User: A tryptophan on a strand of my target, the DUF3887 domain-containing protein from Cyanophyceae, meets both CDR1 and CDR3 of a nanobody.

Target: MKSTPSNQPEQSVQKTFTNLINALEQNNYTNFISQGNPAFKEGLTKQIFTHVSEQLAPRLKKGYSSVFLTKLNQQGYQVYLWKLSFKDGSDDIVARLSLKDAKVAGFWLN

Starting binder: EVQVVESGGGLVQPGGSLRLSCAASGFIYILGGNSMGWYRQAPGNQHERVAIIAFGGKTNYPDSVKGRFTISRDNAKNTGYLQMNSLKSEDTAVYYCATSRFPGEDAEFDYWGQGTQVTVSS

Folding the sequences together gives this model.
Amino acid sequence: MKSTPSNQPEQSVQKTFTNLINALEQNNYTNFISQGNPAFKEGLTKQIFTHVSEQLAPRLKKGYSSVFLTKLNQQGYQVYLWKLSFKDGSDDIVARLSLKDAKVAGFWLN
Amino acid sequence: EVQVVESGGGLVQPGGSLRLSCAASGFIYILGGNSMGWYRQAPGNQHERVAIIAFGGKTNYPDSVKGRFTISRDNAKNTGYLQMNSLKSEDTAVYYCATSRFPGEDAEFDYWGQGTQVTVSS
């Protein structure tokens, strides 16, 4: 008997995703970059993070849900996708988390 | 939807300089993880990569432009730039900006602009 593939990411990856979203909601730059690789930390300044957090946090604080979509292997990265839905009635977005060697290499909300 | 738009092309004399801009839009929030590059194509048909910049700032250039072209980026504006100095007639081409969903200097690019013409002529 074969189990079907799980429609959930590894628990460590789900925790990473949740921590990133919480850091954006709470405007916590230090926690946001803490699991990033060196290039992520160098390229993502506090100014950039704060700008995004100020735009996104009100939507997150009004309520949201997340649903894991899939895992992809692309260009040597592990890429994880979630759908975010917002209670403020705005459009759904896709969160894209790219990992390499268990470190955050990128995070896109699109 | 994601759009990549080049600007800054034009006519310049040999030895002159030109600065191209590349604006990426349609991403709602980018918190790392992209690289940007410039390609060119002259009549006669092969795309040539002329610069790439990784998210963390590392750059790569082929010998044909090294020392003359400089790529840079402003991550806050999702904008890349190509400074082209000491231009030669051989640099005449349509220049395309590209961006990747991956951060490395060796990334394959996902999104491409329509191109901007650079003409180097006396």
């Amino acid at each position: 008997m074969k189990s079907t593939p799980s429609n959930q990411p590894e628990q460590s990856v789900q925790k990473t995703f949740t921590n990133l979203i919480n850091a954006l909601e709470q405007n916590n730059y230090t926690n946001f970059i803490s699991q990033g690789n060196p290039a992520f930390k160098e390229g993502l300044t506090k100014q950039i993070f704060t700008h995004v957090s100020e735009q996104l946090a009100p939507r997150l604080k009004k309520g949201y849900s997340s649903v894991f979509l899939t895992k992809l292997n692309q260009q040597g990265y592990q890429v994880y996708l979630w759908k975010l839905s917002f209670k403020d009635g705005s459009d759904d977005i896709v969160a894209r988390l790219s990992l390499k060697d268990a470190k955050v290499a990128g995070f896109w909300l699109n | 939807e994601v759009q990549v738009v080049e600007s800054g092309g034009g006519l310049v004399q040999p030895g002159g300089s030109l600065r191209l801009s590349c604006a990426a839009s349609g991403f709602i929030y980018i918190l790392g993880g992209n690289s940007m590059g410039w390609y060119r194509q002259a009549p006669g048909n092969q795309h040539e990569r002329v610069a790439i910049i990784a998210f963390g700032g590392k750059t790569n250039y082929p010998d044909s432009v090294k020392g003359r072209f400089t790529i840079s980026r402003d991550n806050a504006k999702n904008t890349g730039y190509l400074q082209m100095n000491s231009l030669k007639s051989e640099d005449t081409a349509v220049y395309y900006c590209a961006t990747s969903r991956f951060p490395g200097e060796d990334a394959e690019f996902d999104y491409w602009g329509q191109g901007t013409q650079v003409t180097v002529s006396s």

Advisor: That is target Trp108, numbering each chain sequentially rather than by an antibody scheme. All structures here are modelled, so every effect on binding is a prediction.

User: Is the binder mutant with Tyr29Val, Phe55Ser, Arg101Glu and Phe102Gln poorer than this starting baseline?

Advisor: Yes, it is predicted to be far poorer, with no reliable pose. The edits strip large contacting side chains from all three CDRs, including Tyr29, which lies against target Val52, Gln55, Leu56 and Leu109. Lost packing is the likely cause.

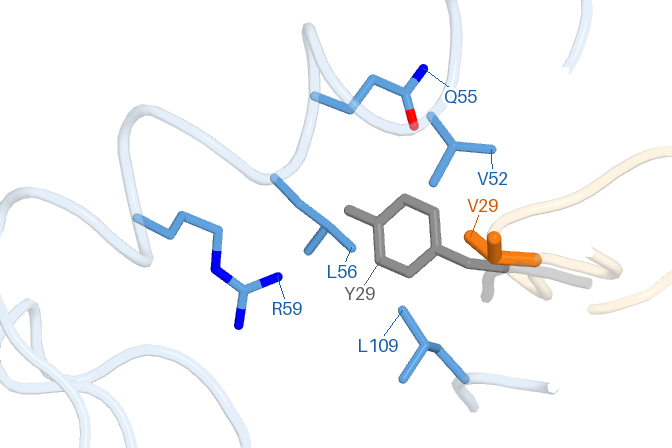
Tyr29Val by target Val52, Gln55 and Leu109, with the old side chain gray, the new orange and target residues blue. Only one of the repeated predictions is pictured each time, with dashes for its possible hydrogen bonds; the text goes by what most predictions agree on, which may be fewer bonds.

User: If the baseline acquires Arg101Ile and Phe102Ala, which way does binding move?

Advisor: Probably nowhere; predicted binding stays flat, so neither is kept. In CDR3, Ile101 still meets target Arg96 and Trp108, without arginine's like charge, while Ala102 gives up the ring's contacts with target Gln74, Tyr77 and Val79. Relief and loss may cancel.

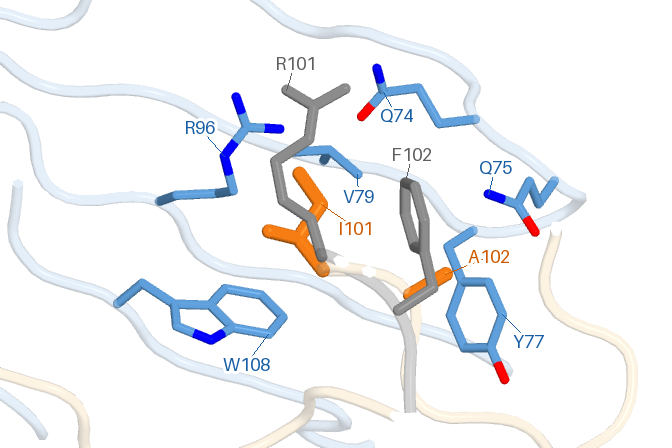
Arg101Ile and Phe102Ala by target Tyr77, Arg96 and Trp108.

User: What happens with Tyr29Ile, Gly32Leu, Gly33Ile and Asn34Trp?

Advisor: Predicted binding falls sharply, and no dependable complex emerges. The baseline's two glycines make backbone hydrogen bonds to target Trp108 and Ala105. Bulk may obstruct that close approach by CDR1, though no edit is isolated.

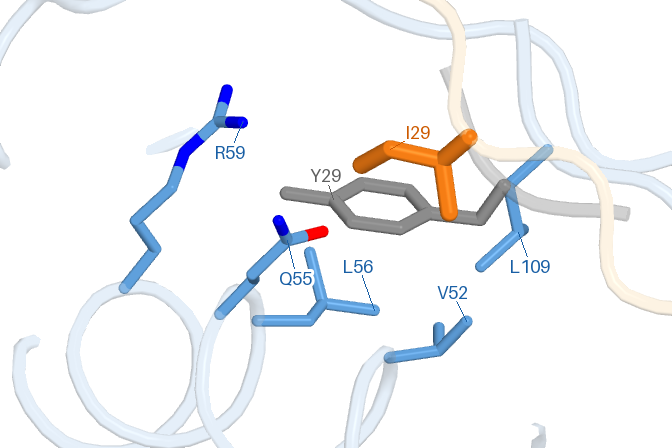
Tyr29Ile by target Val52, Leu56 and Leu109.

User: Is the binder worse after Phe55Trp and Glu105Ile?

Advisor: No, it is predicted to bind better, and both edits enter the baseline. In CDR2, Trp55 keeps the packing against target Phe40, Gly43 and Leu44 and adds a hydrogen bond to the Phe40 backbone, which phenylalanine's ring cannot donate. Binder position 105 has no lasting contact either way, so its share is unclear.

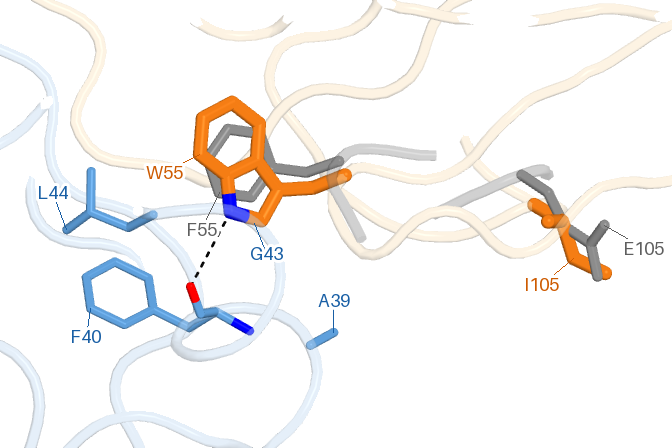
Phe55Trp and Glu105Ile, with target Phe40, Gly43 and Leu44.

User: Do Tyr29Pro, Gly32Glu, Gly56Ala and Glu108Asp favor binding or disfavor it?

Advisor: They strongly disfavor it in the prediction, leaving the pose uncertain. Binder Tyr29 pairs backbone to backbone with target Leu109. Proline lacks both the aromatic ring and a backbone NH, which may contribute.

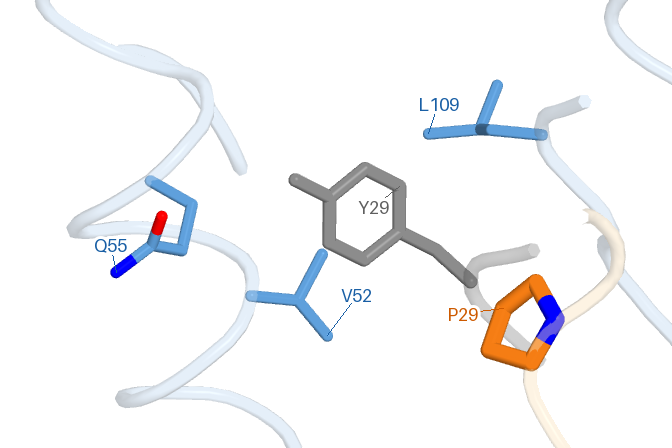
Tyr29Pro laid onto the earlier design's pose, by target Val52, Gln55 and Leu109.

User: Is binding preserved, improved or reduced following Ile30Pro and Trp55Phe?

Advisor: Greatly reduced, the prediction says, with no settled placement. Binder Ile30 rests on target Trp108, and reverting Trp55 removes a hydrogen bond donor. Yet the starting complex accommodates Phe55, so the combination may be at fault.

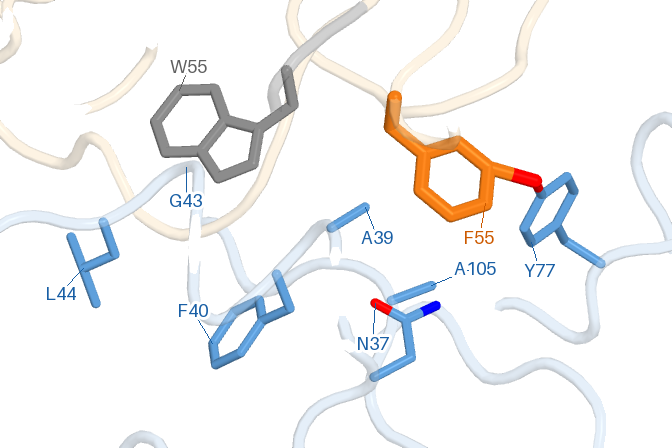
Trp55Phe by target Phe40, Gly43 and Leu44.

User: Is the mutant with Ile28Leu and Ala107Leu a poorer binder?

Advisor: No, it is computed to be equivalent, and the baseline stands. Leu28 adds target Ile93 and Leu109 to its Asn110 contact. Binder Leu107 settles against target Gln75 as binder Glu108 loses its packing there. The added contacts bring no evident gain.

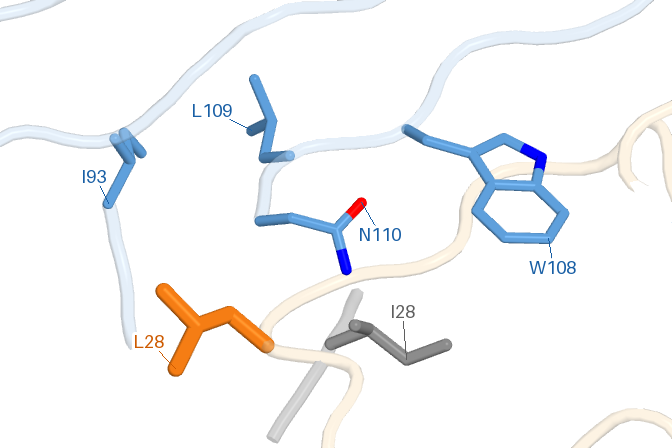
Ile28Leu by target Ile93, Leu109 and Asn110.

User: Suppose the baseline gains Gly32Tyr, Gly33Asp, Gly56Val and Pro103Gln. Where does binding go?

Advisor: Steeply downward in the model, which finds no convincing pose. Three glycines near the target acquire side chains, and the proline resting on target Tyr77 disappears. Crowding or altered loop shapes could be responsible.

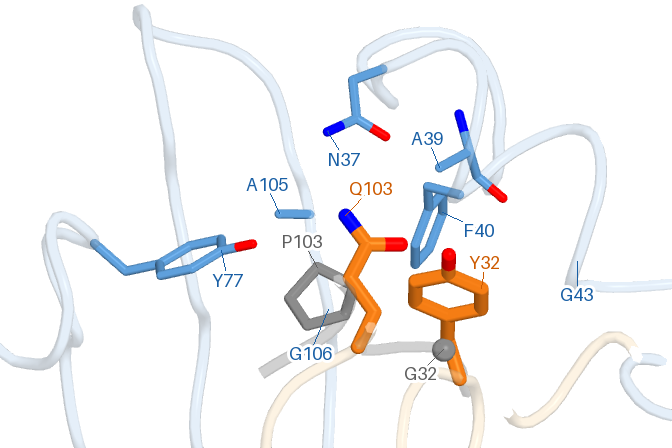
Gly32Tyr and Pro103Gln, with target Phe40, Tyr77 and Ala105.

User: What if I introduce Arg101Tyr and Glu108Lys?

Advisor: Predicted binding increases, and both carry forward. Tyr101 keeps the packing against target Arg96 and Trp108 and hydrogen bonds to target Asn110. Removing a positive charge beside Arg96 plausibly helps. Binder Lys108 contacts target Gln75 much as glutamate does, but may also contribute.

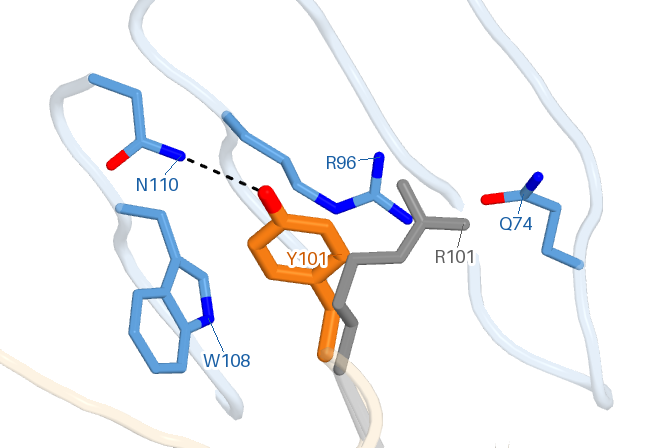
Arg101Tyr by target Arg96, Trp108 and Asn110.

User: Does it bind worse after Phe27Tyr, Leu31Trp, Gly33Ile and Asp106Ser?

Advisor: Yes, far worse by prediction, with no trustworthy pose. Binder Leu31 occupies a hydrophobic pocket of target Leu24, Phe32, Leu44, Phe49, Val52 and Phe107. Tryptophan may be too large for it, though losing binder Gly33 is also suspect.

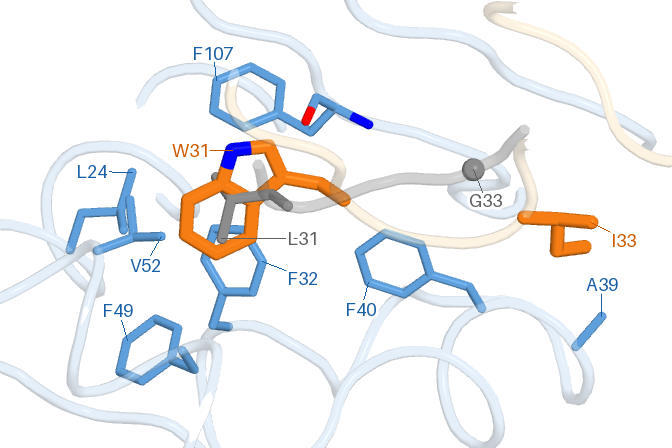
Leu31Trp and Gly33Ile, with target Leu24, Phe32 and Phe107.

User: Do Leu31Ile and Tyr101Arg favor binding?

Advisor: They are predicted to disfavor it. Ile31, branching nearer the backbone, gains target Leu109 but loses Leu24 and Phe49. Arg101 brings back the like charge beside target Arg96 and drops the bond to Asn110. Either change could explain the decline.

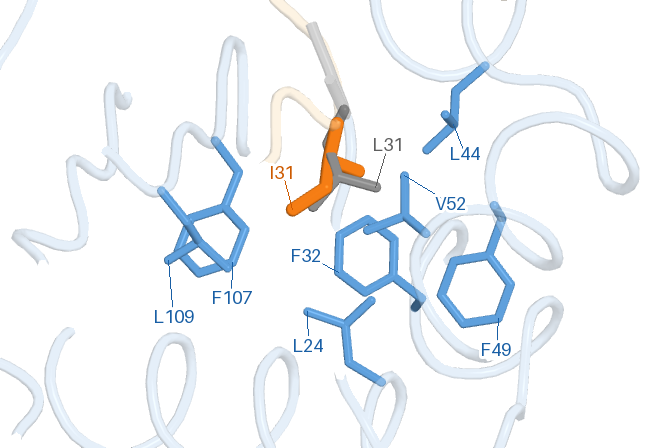
Leu31Ile by target Leu24, Phe49 and Leu109.

User: Is binding preserved with Asn34Asp, Tyr101Trp, Phe102Ser and Gly104Leu?

Advisor: No, modelled binding is greatly reduced. Ser102 abandons most of the target patch around Tyr77, Asp34 only grazes target Trp108, and Trp101 lacks the bond to target Asn110. New packing by Leu104 against target Gln75 and Tyr77 apparently cannot compensate.

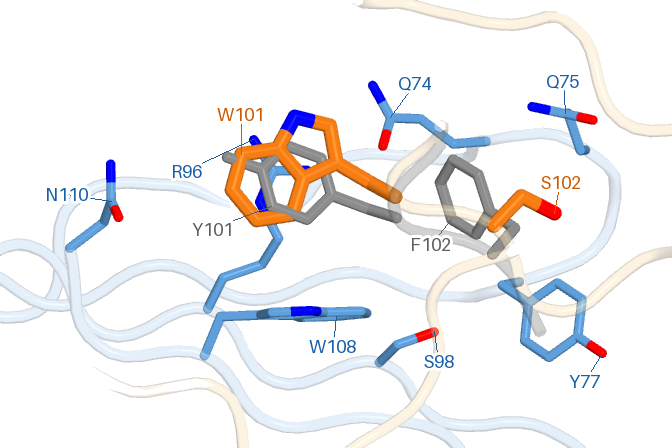
Tyr101Trp and Phe102Ser by target Tyr77, Arg96 and Trp108.

User: Do Phe27Ser and Ala107His make a poorer binder?

Advisor: Yes, a much poorer one is predicted. Ser27 loses the ring's contact with target Trp108, and the binder's hydrogen bonds from Tyr29 to target Arg59 and from Tyr101 to target Asn110 vanish. These losses seem to outweigh a new bond from His107 to target Tyr77.

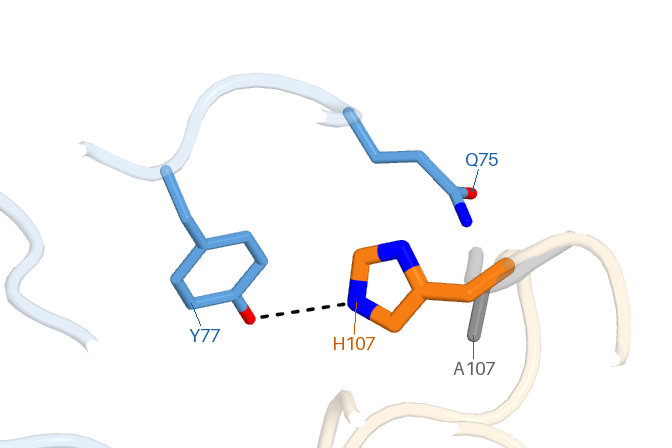
Ala107His by target Gln75 and Tyr77.

User: With Ile28Gln, Ile30Pro, Ala54Gly and Phe109Leu, which way would binding move?

Advisor: Upward, by prediction, and all four join the baseline. Gln28 trades packing against target Asn110 for a backbone hydrogen bond. Pro30 only brushes target Ile48 and Val52, as isoleucine does, and binder positions 54 and 109 make no stable contact, so contacts explain little. Ile30Pro also appears in an earlier losing mutant, suggesting that context matters.

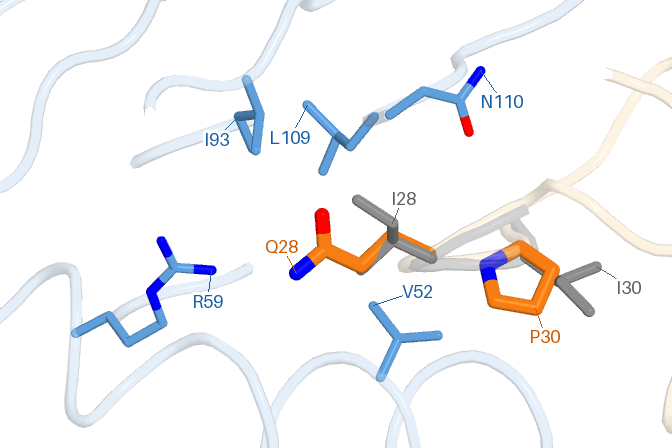
Ile28Gln and Ile30Pro by target Val52, Leu109 and Asn110.

User: What happens on adding Gly26Arg and Trp55Val?

Advisor: Expected binding decreases sharply. Val55 still reaches target Gly43 but loses Leu44 and Phe40, hydrogen bond included. Arg26, like glycine, only skims target Asn110, so the missing indole is the likelier cause.

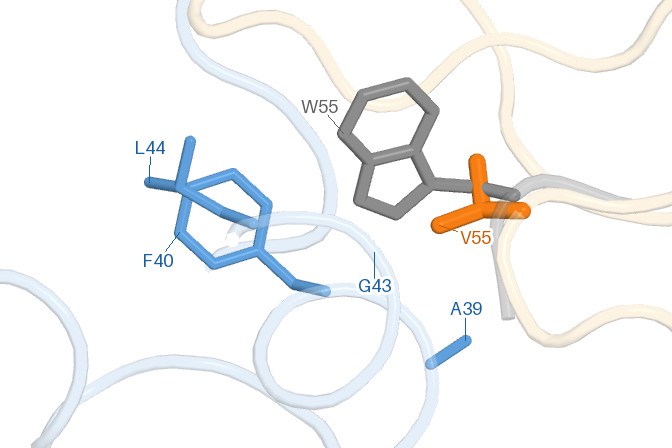
Trp55Val by target Phe40, Gly43 and Leu44.

User: Is the binder worse after Gly32Leu and Gly33Asp?

Advisor: Yes, it is predicted to bind far worse. Leu32 loses the backbone pairing with target Phe107. Asp33 bonds to that backbone instead, but binder Leu31 loses target Phe32 and Phe49. The glycines may let the loop seat its leucine fully.

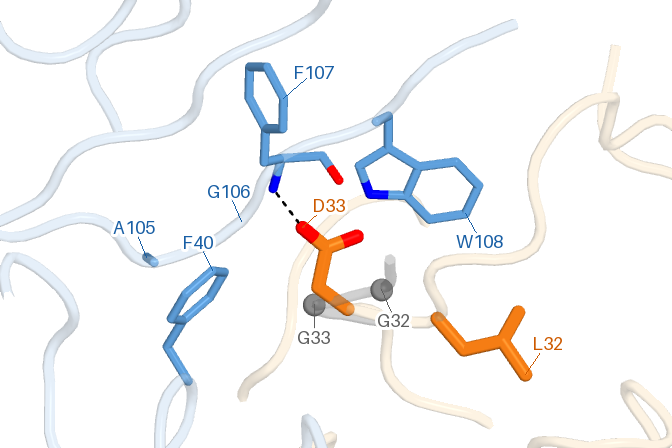
Gly32Leu and Gly33Asp by target Gly106, Phe107 and Trp108.

User: Which design comes out best?

Advisor: The one carrying Ile28Gln, Ile30Pro, Ala54Gly, Phe55Trp, Arg101Tyr, Glu105Ile, Glu108Lys and Phe109Leu. It is predicted to bind far better than the start, with a confidently modelled interface.

Final binder: EVQVVESGGGLVQPGGSLRLSCAASGFQYPLGGNSMGWYRQAPGNQHERVAIIGWGGKTNYPDSVKGRFTISRDNAKNTGYLQMNSLKSEDTAVYYCATSYFPGIDAKLDYWGQGTQVTVSS

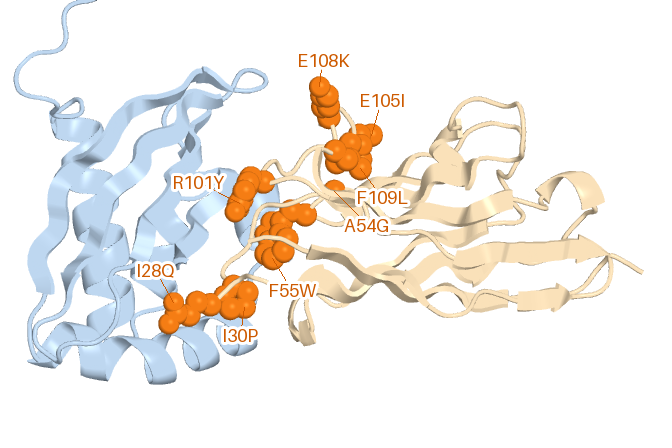
The final complex, target pale blue and binder pale orange, with side chains that differ from the start as orange spheres.

User: What does this target want from a binder?

Advisor: The predictions favor a CDR1 whose backbone pairs with target Phe107 and Leu109, with binder Leu31 in the hydrophobic pocket, aromatic rings at 27 and 29, and glycines at 32 and 33. In CDR2 they favor Trp55, which both packs and hydrogen bonds at target Phe40. In CDR3 they favor neutral Tyr101 against target Arg96 and Trp108, and aromatic Phe102 against target Tyr77 and Val79.

They argue against enlarging those glycines, reshaping the leucine, shrinking the aromatics or placing positive charge beside target Arg96. Because every mutant combines edits, each single-position preference remains an inference.